Sequence variants of a minibinder against polyketide cyclase

The target is polyketide cyclase, with the sequence: MPQIAHFDLVSHWRLDAPVARVWRAITETEHWPRWWPGVVGVTRLNHGDESGVGRVQQITFRTGLGYRLHLVLEVTEVRREERLRAKAAGTLAGEGIWLMKQAAPDAGGHTDVTFVWRVTLPPGVLRWLAPVLGPVFRWNHRRVMRAGRMGLIQYLALMGG

The starting minibinder has the sequence: MSPEEMKRIRAEALKMFPIYAQVLKNEAEAGDDDDEDDKAEMKEAREALEKFFEKNRDFIYDVLFN

Folding the sequences together gives this model.
């Protein structure tokens, strides 16, 4: 049954900023277009509860090929300044998990972020393309995350405080 | 294979050329400040696409010219 490709991709960002600022930048997704190259826009479809669980939003992303992708995310877990989990639906199915931890002051006080992307492609992916699907998907994901890291570094530096 | 499935396969195959061009561009623009994991992913994607084009040479010709 060659209809599902599964990916479990991990990215690590080291950010010279307090975890409270990093948490805000990542959770305030309406501001992602300001710092994340390729994010065209974010539309909130549902507010969620007081903690943010149940929040639904569509993120429009521009690929390097000029196409736009729409990703619908629903927040399923919020642990302030530690973890944000969201399920993904649409062309992809799965989940994204943001993890963050601030180092002690004597270790520099930076924030380490780990992003886990666990997704499957829906049924109907062609078996003929299977040999390139994995490498191309990983390459594009890495490119997107590298751009996000650099953009967030600059965004946090400009916002200084 | 149905005509609809063949049309879809051709459309997906046509996407591989601009992806390949972008992978080549990213690799050519990679510098000393890019980490080794990023460079390895670029190389892996390039090699996979090149092997795909080599293995499927006759189909690729048909896609390009029909």
């Amino acid at each position: 049954m060659p209809q599902i490709a599964h990916f479990d991709l991990v990215s690590h960002w080291r950010l010279d900023a307090p975890v409270a600022r990093v948490w805000r930048a990542i959770t305030e997704t309406e501001h992602w277009p300001r710092w994340w190259p390729g994010v065209v826009g974010v539309t909130r479809l549902n507010h969620g509860d007081e903690s943010g669980v149940g929040r639904v939003q569509q993120i429009t992303f521009r690929t390097g090929l000029g196409y736009r992708l729409h990703l619908v995310l629903e927040v399923t877990e919020v642990r302030r300044e530690e973890r944000l989990r969201a399920k993904a639906a649409g062309t992809l199915a799965g989940e994204g998990i943001w993890l963050m931890k601030q180092a002690a002051p004597d270790a520099g006080g930076h924030t380490d972020v780990t992003f886990v992307w666990r997704v499957t492609l829906p049924p109907g992916v062609l078996r003929w393309l299977a040999p390139v699907l994995g490498p191309v998907f990983r390459w594009n994901h890495r490119r997107v995350m590298r751009a996000g890291r650099m953009g967030l570094i600059q965004y946090l530096a400009l916002m200084g405080g | 294979m149905s005509p609809e499935e063949m049309k879809r396969i051709r459309a997906e195959a046509l996407k591989m050329f601009p992806i390949y061009a972008q992978v080549l561009k990213n690799e050519a623009e990679a510098g000393d400040d890019d980490d080794e994991d990023d460079k390895a992913e670029m190389k892996e994607a390039r090699e996979a696409l090149e092997k795909f084009f080599e293995k499927n040479r006759d189909f690729i010709y048909d896609v390009l010219f029909n």

All structures and outcomes described here are computed predictions, and none has been measured.

The first step makes two swaps in the binder's second helix, D to L at position 38 and E to D at position 41. D38 lies against target R142 and forms a salt bridge with R146, while E41 only grazes target R138, W139 and R142. Predicted binding is greatly improved, and the variant becomes the parent sequence. L38 stays against R142, and D41 settles onto R138, W139 and R142, forming a salt bridge with the last. A closer fit probably underlies the gain, though this step alone cannot divide the credit.

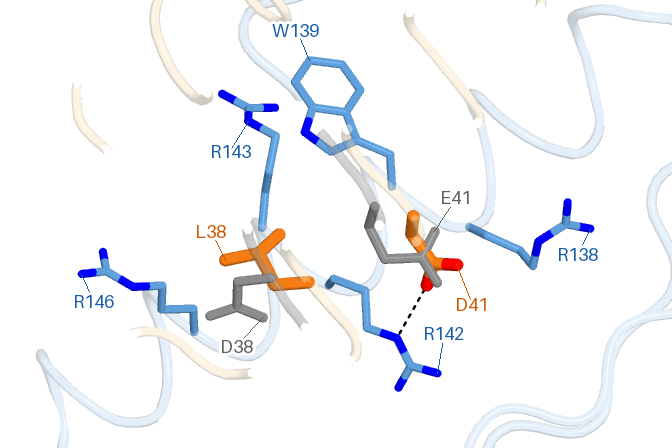
D to L at position 38 and E to D at position 41, with old side chains gray, new ones orange, and target R138, W139, R142, R143 and R146 blue. Here and below, any dashes link polar atoms that lie close in one sampled model; some don't hold up in repeat predictions, and the text doesn't count them.

Step 2 swaps N to E at position 26 in the first helix, where N26 rests on target W139 and hydrogen bonds to it and to R143. The variant ranks better and is carried forward. E26 contacts both residues and forms a salt bridge with R143, suggesting that a negative charge suits this arginine better than a neutral amide does.

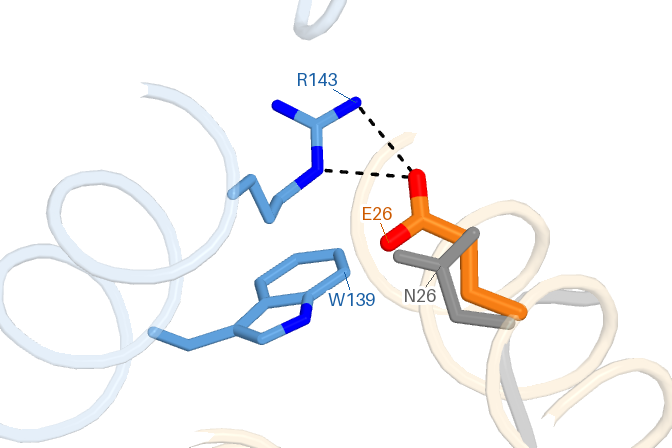
N to E at position 26, beside target W139 and R143.

Step 3 combines D to E at position 37 with D to T at position 41. D37 touches target R142, and D41 pairs with that arginine while contacting R138 and W139. Predicted binding is essentially unchanged, so the parent sequence stays. T41 keeps the same neighbors without the salt bridge, which E37 now supplies, so one change may offset the other.

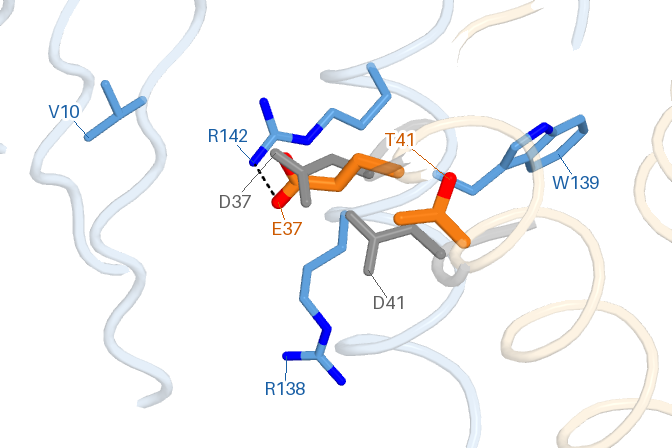
D to E at position 37 and D to T at position 41, with target R138, W139 and R142.

Step 4 makes the single swap D to E at position 41, lengthening the acid that sits against target R138, W139 and R142. Computed binding goes down, and D41 is retained. E41 makes the same contacts, including the R142 salt bridge, but binder E26 no longer rests on W139. Since the charge is identical, the longer side chain probably fits less well.

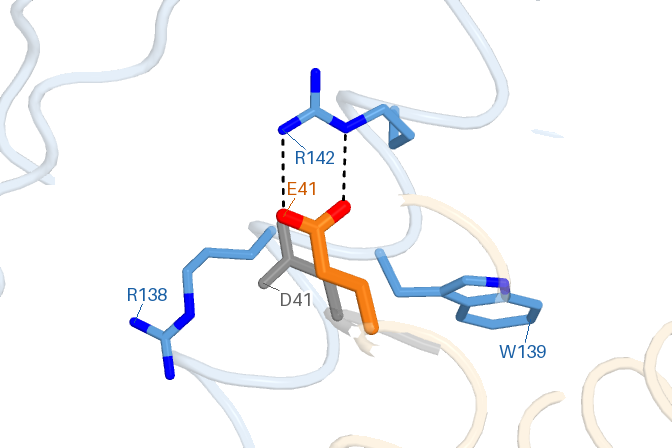
D to E at position 41, among target R138, W139 and R142.

In step 5, D to N at position 37 removes the charge from a residue touching target R142. The swap is predicted to be harmless but brings no gain and is not kept. N37 touches R142 as well, which suggests that charge matters little here.

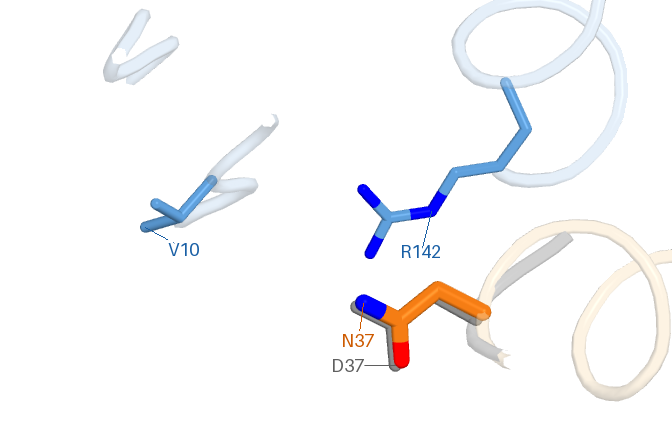
D to N at position 37, near target V10 and R142.

Step 6 swaps L to V at position 38, where the leucine now lies along target R142 and R146. The calculation strongly disfavors it, and L38 stays. V38 reaches only R142; binder D37 also loses R142, and binder D41 loses R138 and W139. Valine is shorter and branches next to the backbone, so it may be unable to span the arginines and keep this part of the helix seated.

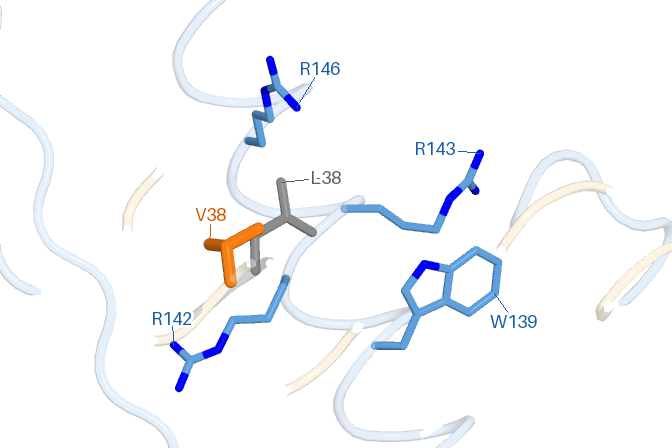
L to V at position 38, with target W139, R142, R143 and R146.

Step 7 changes M to K at position 42, a residue in contact with target W139. This variant ranks worse and is dropped. K42 still meets W139, but farther away binder A13 loses contact with target W128 and binder N56 loses its hydrogen bond to it. An uncharged methionine is plausibly the better cover for the aromatic ring of W139.

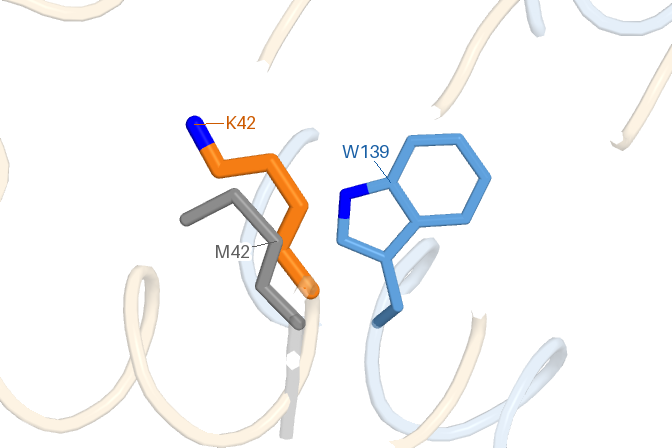
M to K at position 42, against target W139.

Step 8 pairs D to P at position 41 with A to W at position 48. D41 contacts target R138, W139 and R142, and A48 sits against target P135. Predicted binding is sharply reduced, and neither swap is kept. P41 gives up R138 and the salt bridge to R142, W48 touches target P131 and P135, and binder D37 and L38 lose R142 and R146, respectively. Proline may distort the helix and tryptophan may crowd the interface, but their effects cannot be separated.

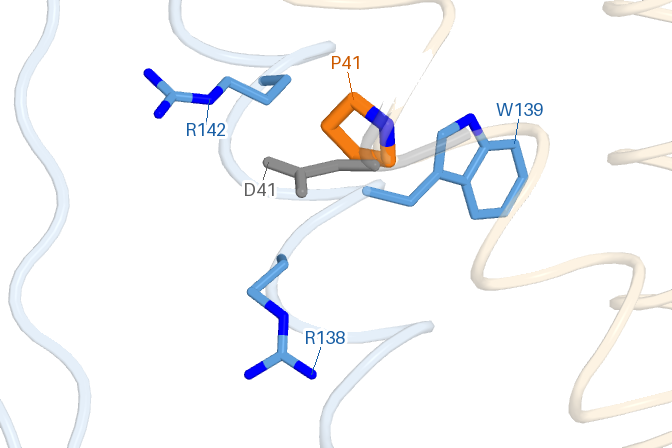
D to P at position 41, with target R138, W139 and R142.

In step 9, L to R at position 38 replaces the leucine spanning target R142 and R146. The result ranks far worse than the parent sequence, which stands. R38 brings its positive charge close to R146 and leaves R142, while binder D37 and D41 lose the same contacts as with valine. Charge repulsion probably compounds the loss of leucine's fit.

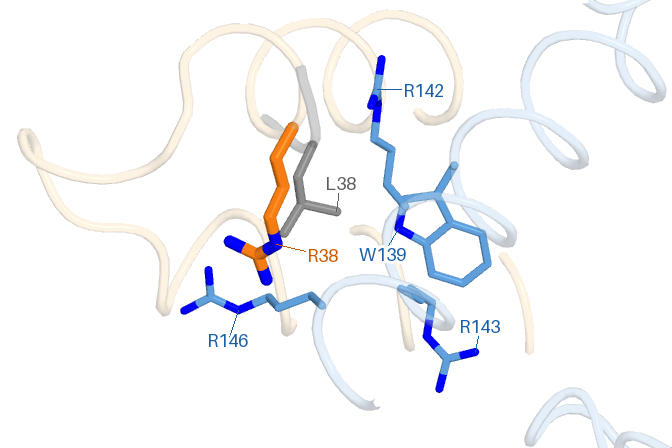
L to R at position 38, near target W139, R142, R143 and R146.

Step 10 swaps E to Q at position 26, where the glutamate touches target W139 and pairs with R143. Computed binding goes down steeply, so E26 remains. Q26 rests on W139 and hydrogen bonds to it, but no longer engages R143. The two side chains are nearly the same size, which points to charge as the useful feature.

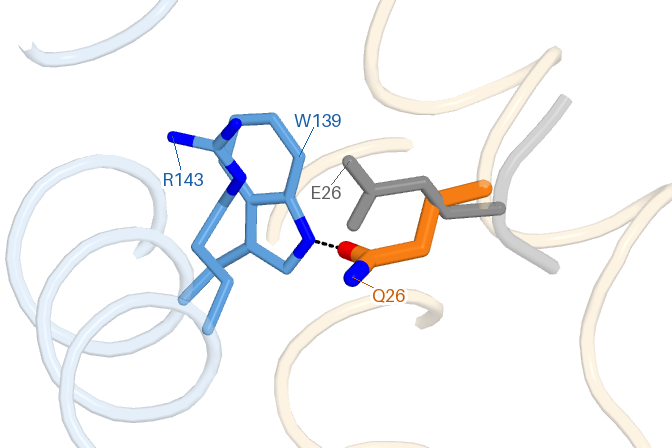
E to Q at position 26, beside target W139 and R143.

Step 11 reverses a charge with E to R at position 44. E44 contacts target P135 and forms a salt bridge with R138. The variant ranks about level with the parent sequence and is not adopted. R44 makes only glancing contact with either residue, while binder D41 gains a salt bridge to R138 that may make up for the loss.

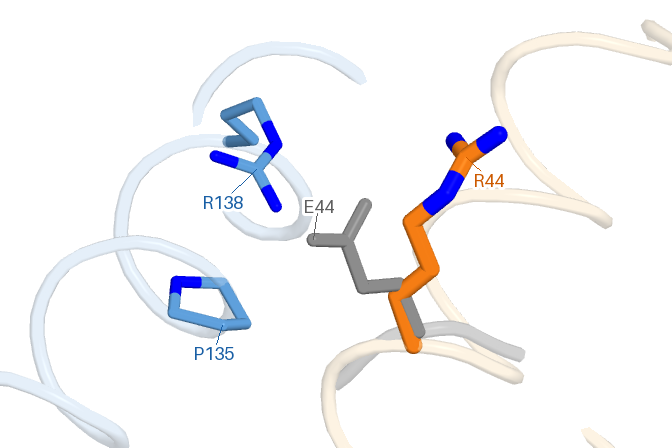
E to R at position 44, near target P135 and R138.

Step 12, L to D at position 38, puts the starting residue in place of the leucine on target R142 and R146. The swap is predicted to be harmful and is discarded. D38 touches R142 and forms a salt bridge with R146, but binder D37 loses R142, D41 loses R138, and E12 loses target L129. Leucine's shape appears to be worth more than this salt bridge, although the favorable charge may explain why aspartate costs less than valine or arginine.

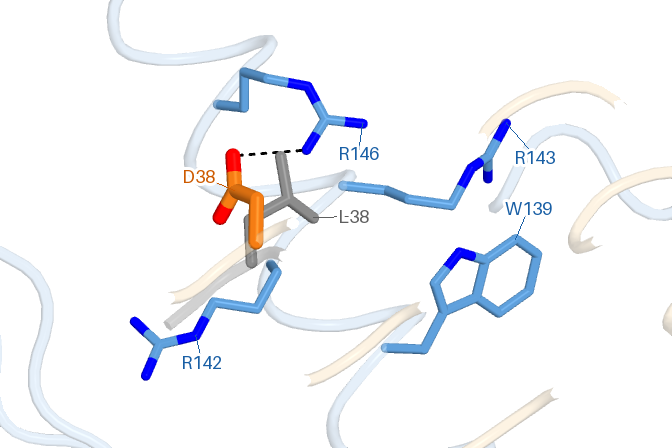
L to D at position 38, with target W139, R142, R143 and R146.

Step 13 swaps I to K at position 9 in the first helix, where I9 lies against target L126 and W128. Computed binding goes up, making this variant the parent sequence. K9 touches the same residues, as the hydrocarbon portion of lysine allows. Elsewhere, binder D41 gains a salt bridge with target R138, and binder N56 loses its hydrogen bond to W128. The contacts at position 9 do not explain the gain.

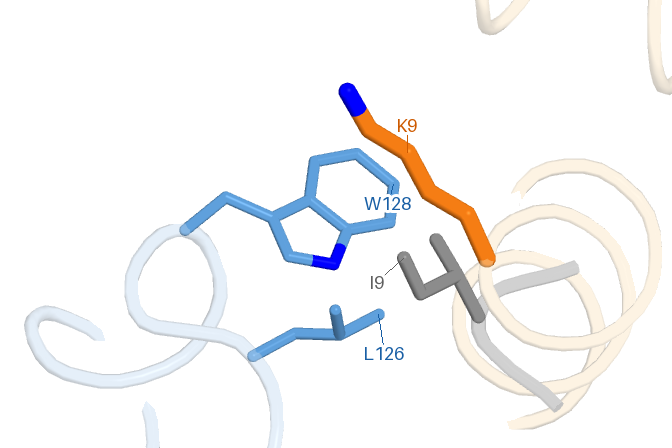
I to K at position 9, against target L126 and W128.

Step 14 combines E to Q at position 26 with D to N at position 34, in the binder's loop. E26 touches target W139 and pairs with R143, and D34 pairs with target R146. The calculation disfavors the combination, and both acids stay. Q26 contacts W139 and R143, hydrogen bonding to the former, while N34 has no stable partner. Losing the salt bridges is the likely cost, perhaps softened by binder D33 taking over at R146.

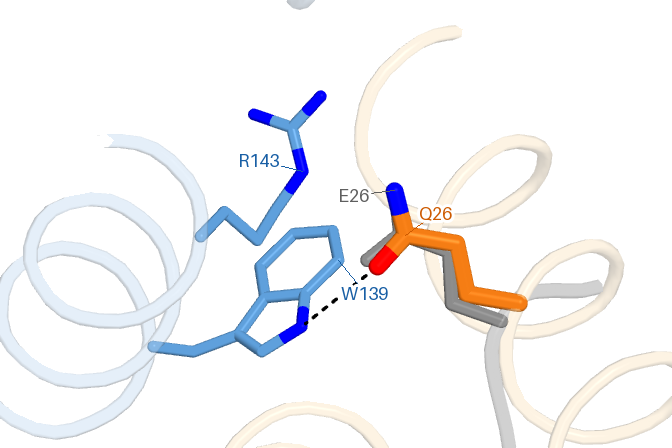
E to Q at position 26, with target W139 and R143.

In step 15, D to L at position 34 replaces the loop acid paired with target R146. Predicted binding is about the same, and the parent sequence is kept. L34 lies against R146, so nonpolar contact may substitute for the salt bridge, or this position may simply contribute little.

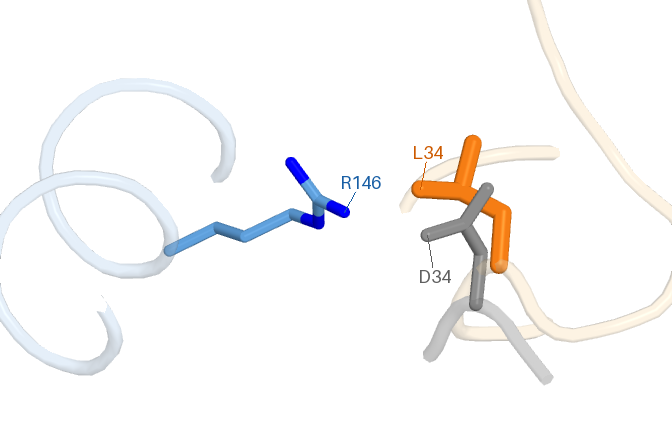
D to L at position 34, beside target R146.

Step 16 tests D to E at position 37 alone. In this parent sequence, D37 both touches target R142 and forms a salt bridge with it. The ranking hardly moves, and D37 stays. E37 preserves both interactions, consistent with a position that tolerates modest changes in length as well as charge.

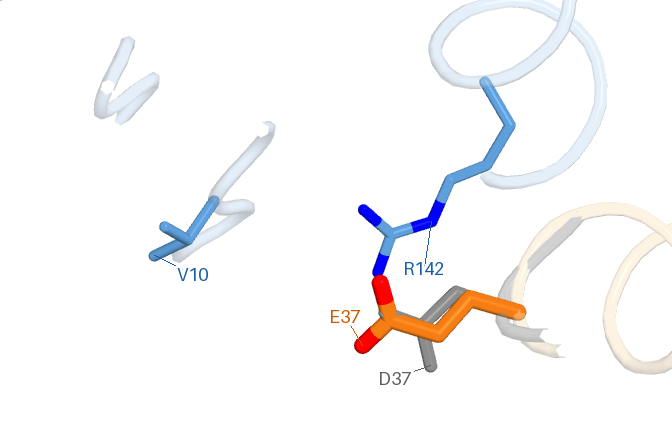
D to E at position 37, near target V10 and R142.

Step 17 joins D to E at position 41 with A to F at position 48. D41 touches target W139 and forms salt bridges with R138 and R142, and A48 meets target P135. Together the swaps are predicted to be very harmful, and they are dropped. E41 keeps its neighbors but loses the R138 salt bridge, and F48 contacts target V132 as well as P135. The fall exceeds that for E41 alone in an earlier parent sequence, so bulk at position 48 may add a penalty.

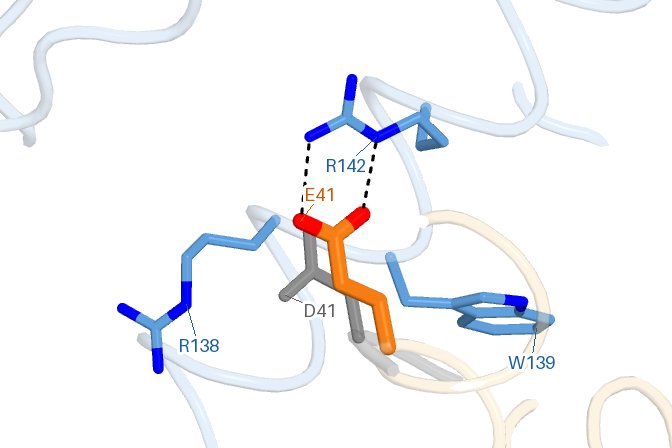
D to E at position 41, with target R138, W139 and R142.

The best design overall comes from step 13. It carries K9, E26, L38 and D41, ranks far better than the start, and has a confidently predicted interface.

Its sequence is: MSPEEMKRKRAEALKMFPIYAQVLKEEAEAGDDDDEDLKADMKEAREALEKFFEKNRDFIYDVLFN

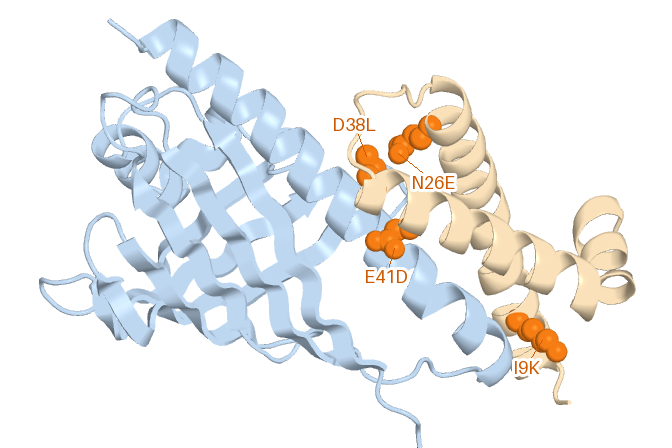
The final complex, with the target pale blue, the binder pale orange and side chains that differ from the start as orange spheres.

The predictions favor a binder that meets the arginines around target W139 with both negative charge and a close fit. On the binder, this means glutamate at position 26 for R143, leucine at 38 across R142 and R146, a short aspartate at 41 for R138 and R142, and methionine rather than lysine at 42 against W139. Lysine is preferred to isoleucine at position 9, for unclear reasons, while positions 34, 37 and 44 tolerate the single swaps tested. Binder A13, M16, I19, A45, L49, F52 and F59 cover the target's nonpolar stretch from W128 to V136, although no step tests them.

The calculation disfavors a neutral amide at position 26, valine, arginine or aspartate at 38, and the longer glutamate at 41. Proline at 41 and large aromatic residues at 48 also warrant caution, though they appear only in double swaps.